Reshaping a minibinder against an HNH endonuclease motif protein

The target is an Actinomycetes protein containing an HNH endonuclease signature motif. The sequence used may be just one of its domains: MTASDRFWSKVAGDSVEQCWLWQAATNNFGYGRFSVPGRASGYVMAHRWAYEQMRADIPVQLVLDHLCQNPTCVNPWHLEPVSRRVNALRGRLWESEKTHCAQGHPYDNTNTRRTKRGHRACRTCTTEGVRRWRARQALLAP

The starting binder is a 71-residue helical miniprotein: MPKTIEEFLALIDERVAEIKAAGLSPAEQHEAVSELSKEVVRESNEQNGGDMKYLAAIAERFEAVRKTLPQ

Here is the predicted structure of the unmutated complex.
């Protein structure tokens, strides 16, 4: 099994327009971790790995901004290389303005989970991504 | 008729050869290959519903292709 096979088996998504949700381990901010040999930390950020595989190398000083505002998304066309300063600035402005997640679900009391850092996460998007991933795993199981 | 993985990979190689022959600058070639990757993935997702065998193979080929482009 190649690293590419191992990576994409952990992703749920079925359209280039939609978020492609990472189904495995995440960090405290909700960003996916992909285990790779030879890294000091033992992993790379999943969205960076996907972007570099499919689109382009990312200059070392840049980070990827999630245009969809969903930290578990690894769809390379939802990602933009930006400076750390721009990424931080956009995150503050976006958080203050949004009432709904990228898929249109409301950030109300029942649909909002807070990460350890206080960022909002949409419960509906997480549930749907997990459901699709589980359904695909069931089709692949004996 | 749905494309096999081999047919997708052949399409990628053919389109990359056209891009390399088009008289484009290195930056333009990288951009064109990036745009091609989006279109190939779009076709595969529409045909296969995001089947990971297709995505994994397509992504691997684009990684390899990008390394052959001029700097």
């Amino acid at each position: 099994m190649t690293a590419s096979d191992r990576f994409w088996s952990k992703v749920a998504g079925d359209s280039v327009e939609q978020c492609w949700l990472w189904q495995a381990a995440t960090n405290n901010f909700g960003y996916g971790r992909f285990s790779v040999p030879g890294r000091a930390s033992g992993y790379v950020m999943a969205h960076r790995w996907a972007y570099e595989q499919m689109r382009a190398d990312i200059p070392v000083q840049l980070v990827l901004d999630h245009l969809c505002q969903n930290p578990t998304c690894v769809n390379p066309w939802h990602l933009e290389p930006v400076s750390r300063r721009v990424n931080a600035l956009r995150g503050r402005l976006w958080e203050s303005e949004k009432t709904h997640c990228a898929q249109g679900h409301p950030y109300d009391n029942t649909n909002t989970r807070r990460t350890k850092r206080g960022h909002r996460a949409c419960r509906t998007c997480t549930t749907e991504g997990v459901r699709r991933w589980r359904a695909r795993q069931a089709l692949l199981a004996p | 008729m749905p494309k096999t993985i081999e047919e997708f990979l052949a399409l990628i190689d053919e389109r990359v050869a056209e891009i390399k022959a088009a008289g484009l600058s290195p930056a333009e070639q990288h951009e064109a290959v990036s745009e091609l990757s989006k279109e190939v993935v779009r076709e595969s997702n529409e045909q296969n519903g995001g089947d990971m065998k297709y995505l994994a193979a397509i992504a691997e080929r684009f990684e390899a292709v990008r390394k052959t482009l001029p700097q």

The site combines the target's hydrophobic W8, W20, M54 and W77 with a loop running from V11 to E17 and polar helical residues such as S4, D5, E52, Q53 and R55. The binder meets it with its second and third helices. All structures here are computer models, and all effects on binding are predicted from them rather than measured. Each variant is built on, and compared with, the best design so far, called the baseline.

The first variant combines M52→K and E60→Q in helix 3, and the modelled interface deteriorates sharply. M52 originally rests against the target's W8 and S9, and E60 against its S4, but the variant cannot be placed reliably. A charge may be a poor substitute for methionine beside tryptophan, although the two replacements cannot be separated here.

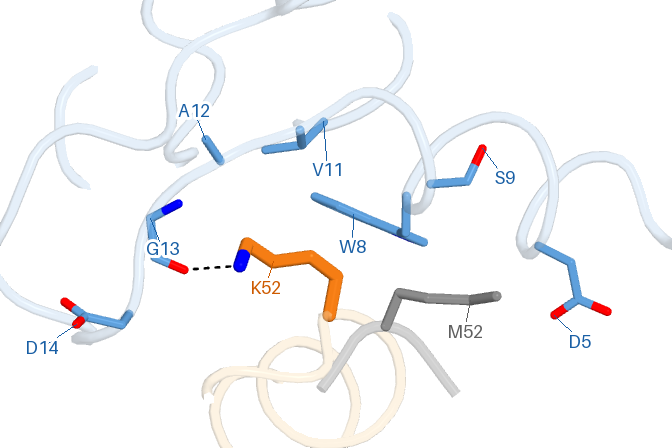
M52→K near the target's W8 and S9, with the old side chain gray, the new one orange and target residues blue. The close-ups each come from a single predicted structure, whose polar contacts are dashed; the discussion ignores those that don't recur across predictions.

In helix 2, S37→N with R42→Y ranks far worse. S37 only grazes the target's M54 and W77, while R42 lies against its V16 and forms a salt bridge with its E17. Tyrosine cannot keep that charge pairing, a possible cause, but the new pose is too uncertain to tell.

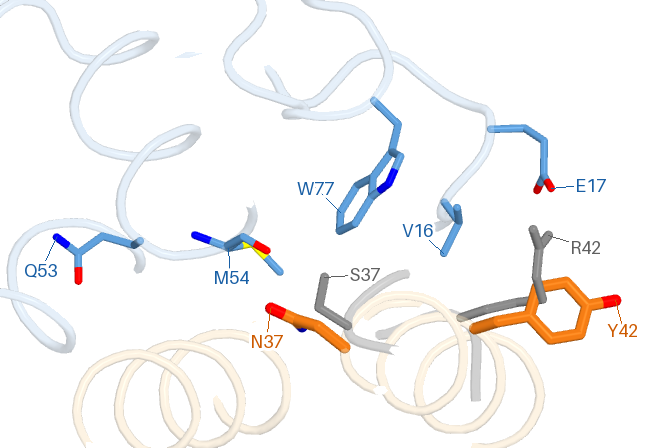
S37→N and R42→Y with the target's V16, E17, M54 and W77.

R66→L, in helix 3, is predicted to be strongly deleterious. The arginine hydrogen-bonds to the backbone of the target's E52 and R55 and pairs with its D57. Leucine offers neither side-chain donors nor charge, which may be why no dependable binding mode emerges.

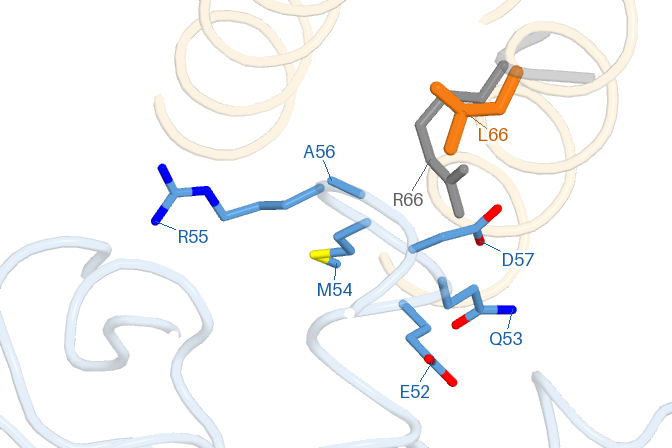
R66→L laid onto the earlier pose, near the target's E52, R55 and D57.

With A56→L in helix 3, the design ranks worse. The binder's alanine nestles against the target's S4, D5 and W8, with a backbone hydrogen bond to S4. Leucine instead meets W8, W20 and M54 in a different pose, suggesting that the original arrangement has little room for it.

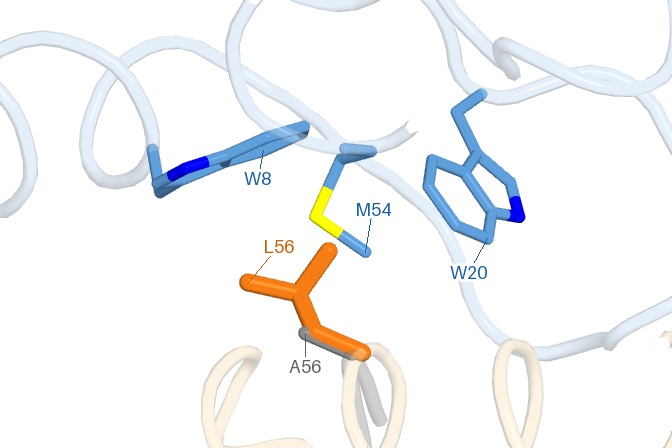
A56→L near the target's W8, W20 and M54, with the old binder laid onto the new pose.

The helix 3 pair M52→N and L55→I is heavily disfavored by the calculation. Both original residues touch the target's W8, and L55 also reaches its M54. No trustworthy pose remains. Short, polar asparagine may cover the tryptophan poorly, but neither replacement is isolated.

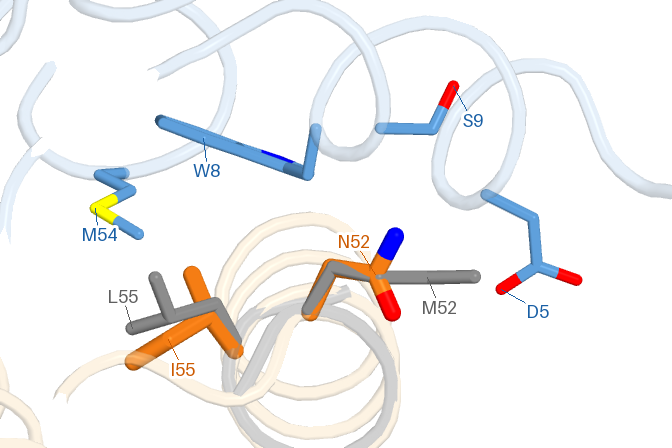
M52→N and L55→I laid onto the earlier pose, near the target's W8, S9 and M54.

L55→F alone also ranks far worse, and its placement is uncertain. Phenylalanine keeps the hydrophobic character, so its bulkier, rigid ring is the likely difficulty beside the target's W8 and M54.

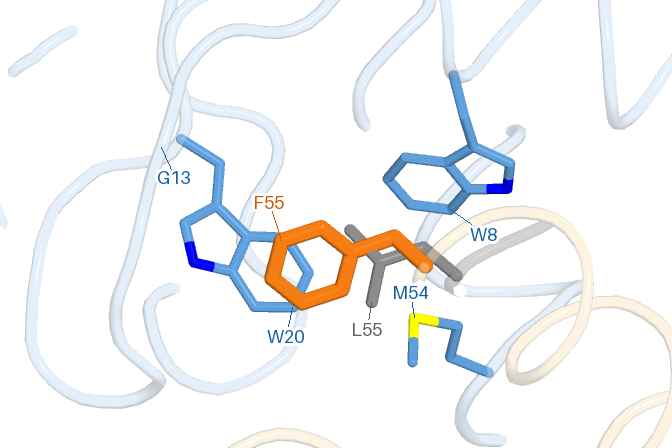
L55→F with the target's W8, W20 and M54.

Under E60→D and F62→Y, both in helix 3, the modelled interface deteriorates greatly. D60 gains a hydrogen bond to the target's S4, but the binder's A56 loses its backbone bond to that same serine. Position 62 stays marginal, brushing the target's Q53. These modest shifts do not readily explain so large a drop.

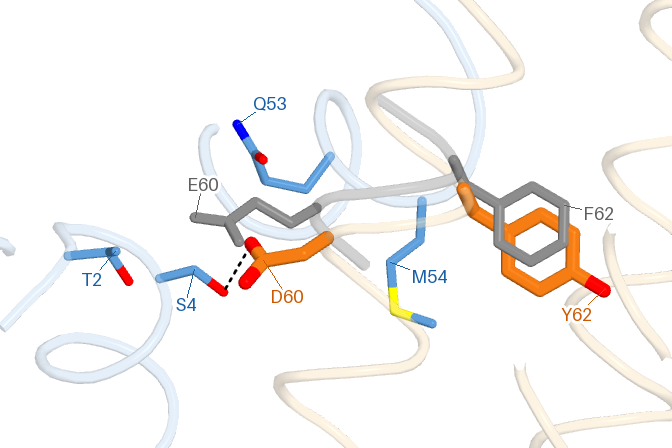
E60→D and F62→Y with the target's S4, Q53 and M54.

N45→T in helix 2 and E63→T in helix 3 are together predicted to be beneficial, and become the baseline. T45 extends the asparagine's contact with the target's D14 to S15. T63 hydrogen-bonds to both the backbone and side chain of the target's Q53, where E63 made a backbone-to-backbone bond, although the binder's A59 loses touch with Q53. Either threonine could be responsible.

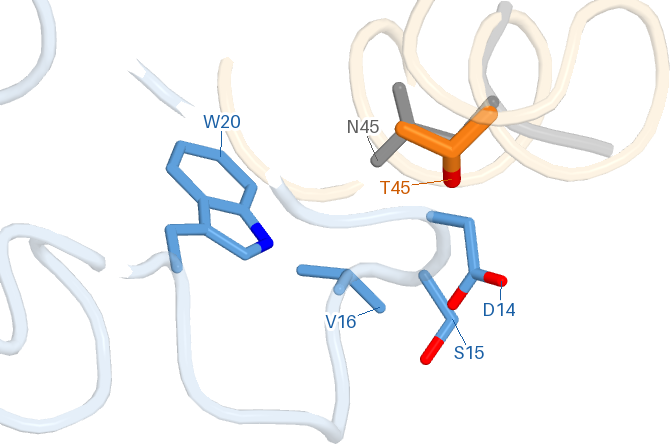
N45→T beside the target's D14 and S15.

Combining A56→E with the reversion T63→E gives a design that ranks far worse. It cannot be docked with any certainty. The reversion removes the hydroxyl facing the target's Q53, and E56 would bring a larger, negative side chain close to its D5, so crowding and repulsion are both plausible.

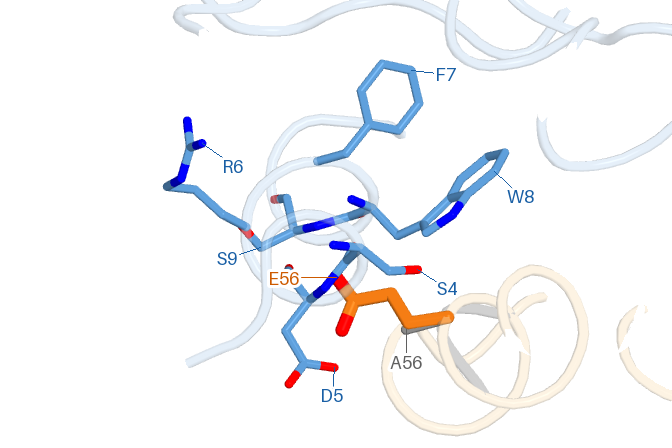
A56→E laid onto the earlier pose, near the target's S4, D5 and W8.

Next comes T45→Q, and the modelled interface improves greatly. Glutamine keeps the contacts with the target's D14 and S15, reaches W20 and hydrogen-bonds to the backbone of V16. Meanwhile, the binder's V41 takes over from K38 in touching V16. The longer side chain appears to fit this loop better, and Q45 joins T63 in the baseline.

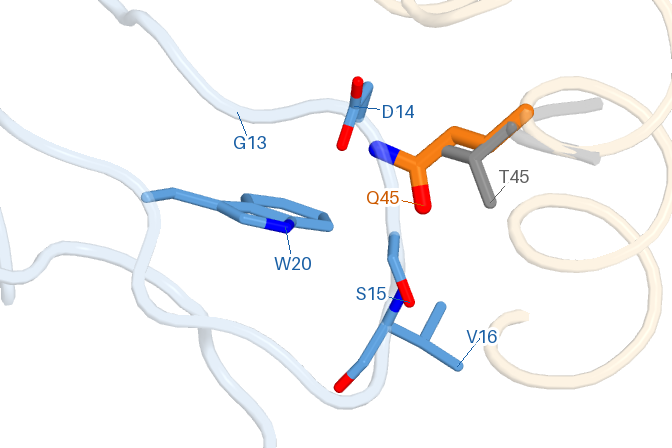
T45→Q with the target's D14, S15, V16 and W20.

S34→Q in helix 2, paired with E60→K, is predicted to be neutral and is not kept. Q34 preserves the hydrogen bond to the target's R55 and adds some packing there. In this baseline E60 touches the target's S4, hydrogen-bonds to T2 and sits near the like-charged D5, whereas K60 makes no lasting contact. Q45 also gains a bond to the target's G13 backbone. Gains and losses may cancel, or all be minor.

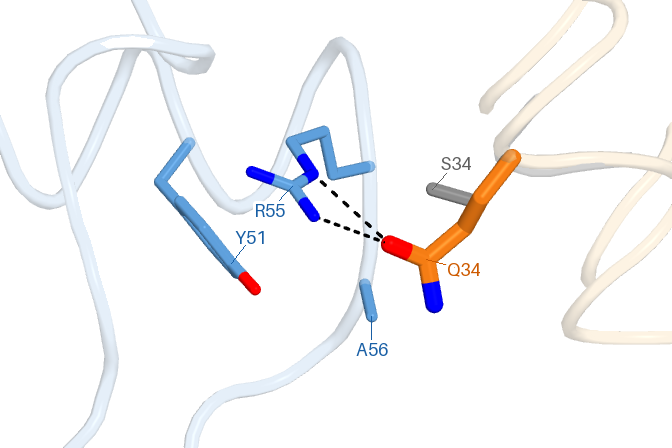
S34→Q beside the target's R55.

The calculation strongly disfavors K38→R in helix 2 with F62→D. The binder changes pose, and position 38 gives up its contact with the target's W77 for a glancing one with E17. D62 merely skims the target's V16. Since F62 hardly contacts the target, it may instead support the binder's own fold, but either replacement could cause the shift.

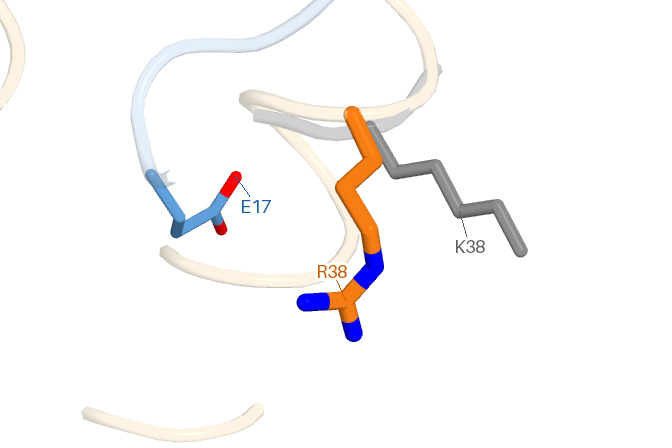
K38→R near the target's E17, with the old binder laid onto the new pose.

E60→Q on its own ranks about the same, leaving the baseline unchanged. Glutamine still touches the target's S4, losing both the bond to T2 and the like-charge pairing with D5. This tolerance points toward M52→K as the trouble in the first variant, though the background has since changed.

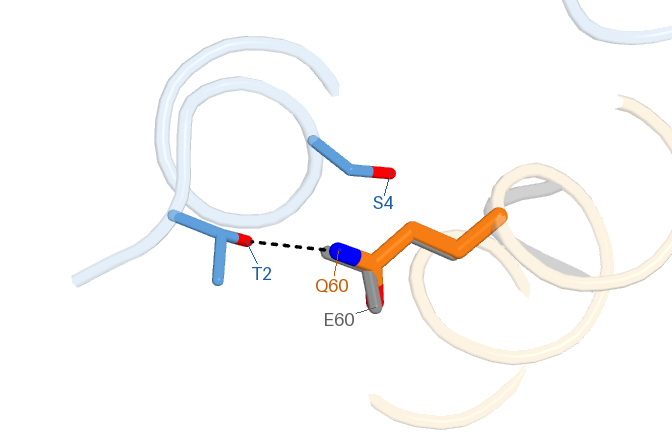
E60→Q with the target's T2 and S4.

Tried again on the current baseline, L55→F ranks worse. Leucine here touches just W8 on the target, while the ring reaches W20 and M54 too. The binder's neighboring A56 loses its own contact with W8, however, so the added bulk seems to disturb the fit around it.

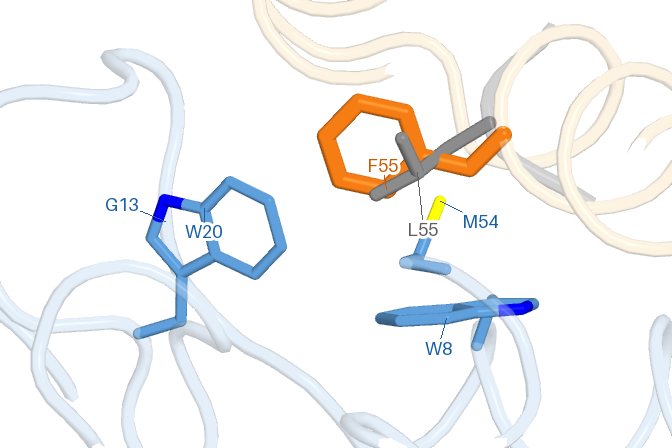
L55→F on the current baseline, with the target's W8, W20 and M54.

Q45→Y with A56→V is predicted to be deleterious. Tyrosine covers the target's G13, D14, S15 and W20 but lacks the bond to the V16 backbone. Valine retains alanine's neighbors without its backbone bond to the target's S4. The binder's K38 regains V16, while its L55 comes away from W8. Either larger side chain might be prying the surfaces apart.

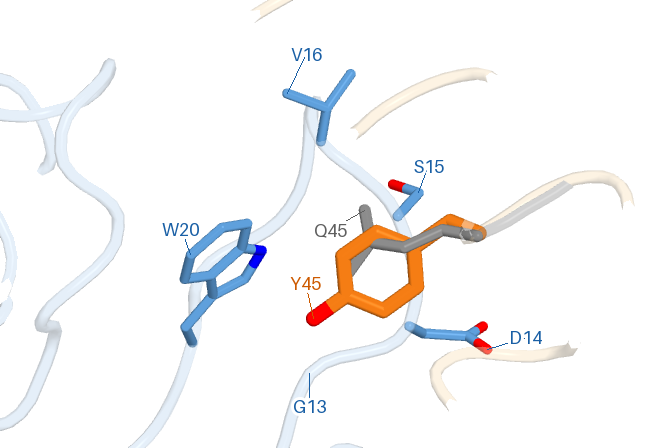
Q45→Y along the target's G13 to V16 and W20, with the old binder laid onto the new pose.

With E60→R and R66→K, the modelled interface deteriorates markedly. R60 gains a salt bridge to the target's D5, and K66 keeps the arginine's current bonds to the backbone of E52 and Q53. Yet K66 no longer leans on the target's R55, and the binder's A56 loses packing against S4. Given the leucine result, the loss of arginine at 66 is a reasonable but unproven suspect.

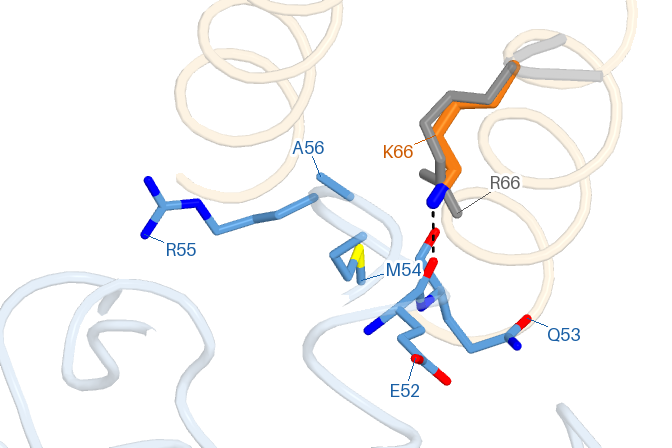
R66→K beside the target's E52, Q53 and R55.

Q45→M together with L55→I ranks better, and both enter the baseline. Methionine keeps the contacts with the target's D14, S15 and W20 without the V16 hydrogen bond, suggesting that a flexible side chain of this length can suffice. I55 stays on the target's W8. The binder's M52 gains the target's V11 and G13, and its S37 gains M54. Its A56 loses contact with D5, E60 its bond to T2, and T63 its bond to the Q53 side chain. Better packing may outweigh those losses, though the credit cannot be divided.

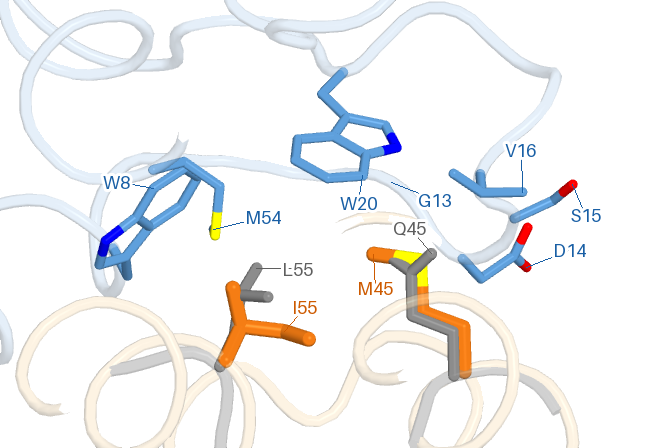
Q45→M and L55→I with the target's W8, D14, S15 and W20.

A56→S is predicted to be neutral, so alanine stays. Serine keeps the backbone bond to the target's S4 and the contact with W8, and adds hydrogen bonds to S4 and D5, while E60 regains T2. It seems small enough to fit, but the new bonds may only repay the cost of taking polar groups out of water.

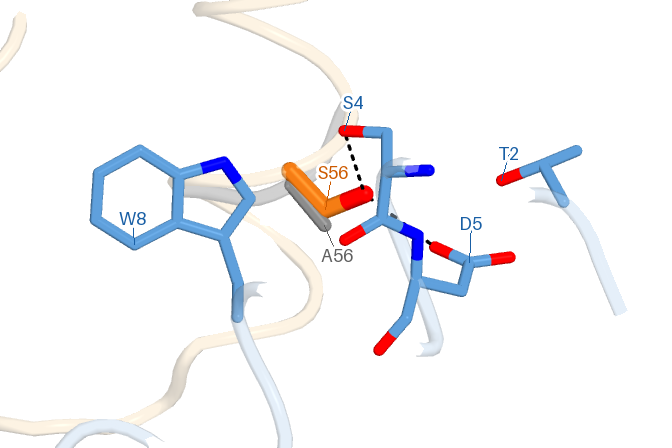
A56→S with the target's S4, D5 and W8.

The best design overall carries N45→M, L55→I and E63→T. It ranks far better than the start, and its interface is predicted with confidence: MPKTIEEFLALIDERVAEIKAAGLSPAEQHEAVSELSKEVVRESMEQNGGDMKYIAAIAERFTAVRKTLPQ

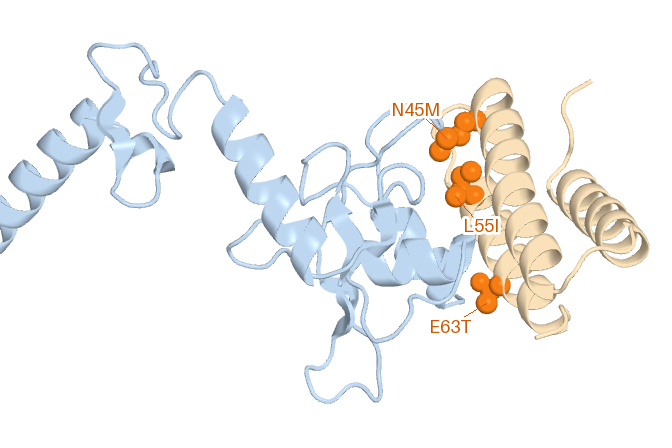
The final complex, with the target pale blue, the binder pale orange and side chains that differ from the start as orange spheres.

For this target, the predictions favor a close-fitting hydrophobic center. The binder's M52, an aliphatic residue at 55, a small alanine or serine at 56, and A59 surround the target's W8, while its V41 covers W20, M54 and W77. Position 45 does best with a long, flexible methionine or glutamine that follows the target's D14 and S15 and reaches W20.

Around that center, the favored design uses binder R66 and T63 to hydrogen-bond to the target's backbone around Q53, R42 to pair with its E17, and K38 to rest on its W77. Of these, only R66 is tested alone. Position 60 accepts glutamine, though variants with aspartate or arginine there fare badly alongside other replacements. The predictions argue against phenylalanine at 55, larger side chains at 56 and giving up R66, and less directly against polar residues at 52. Extra hydrogen bonds or salt bridges do not by themselves ensure better predicted binding.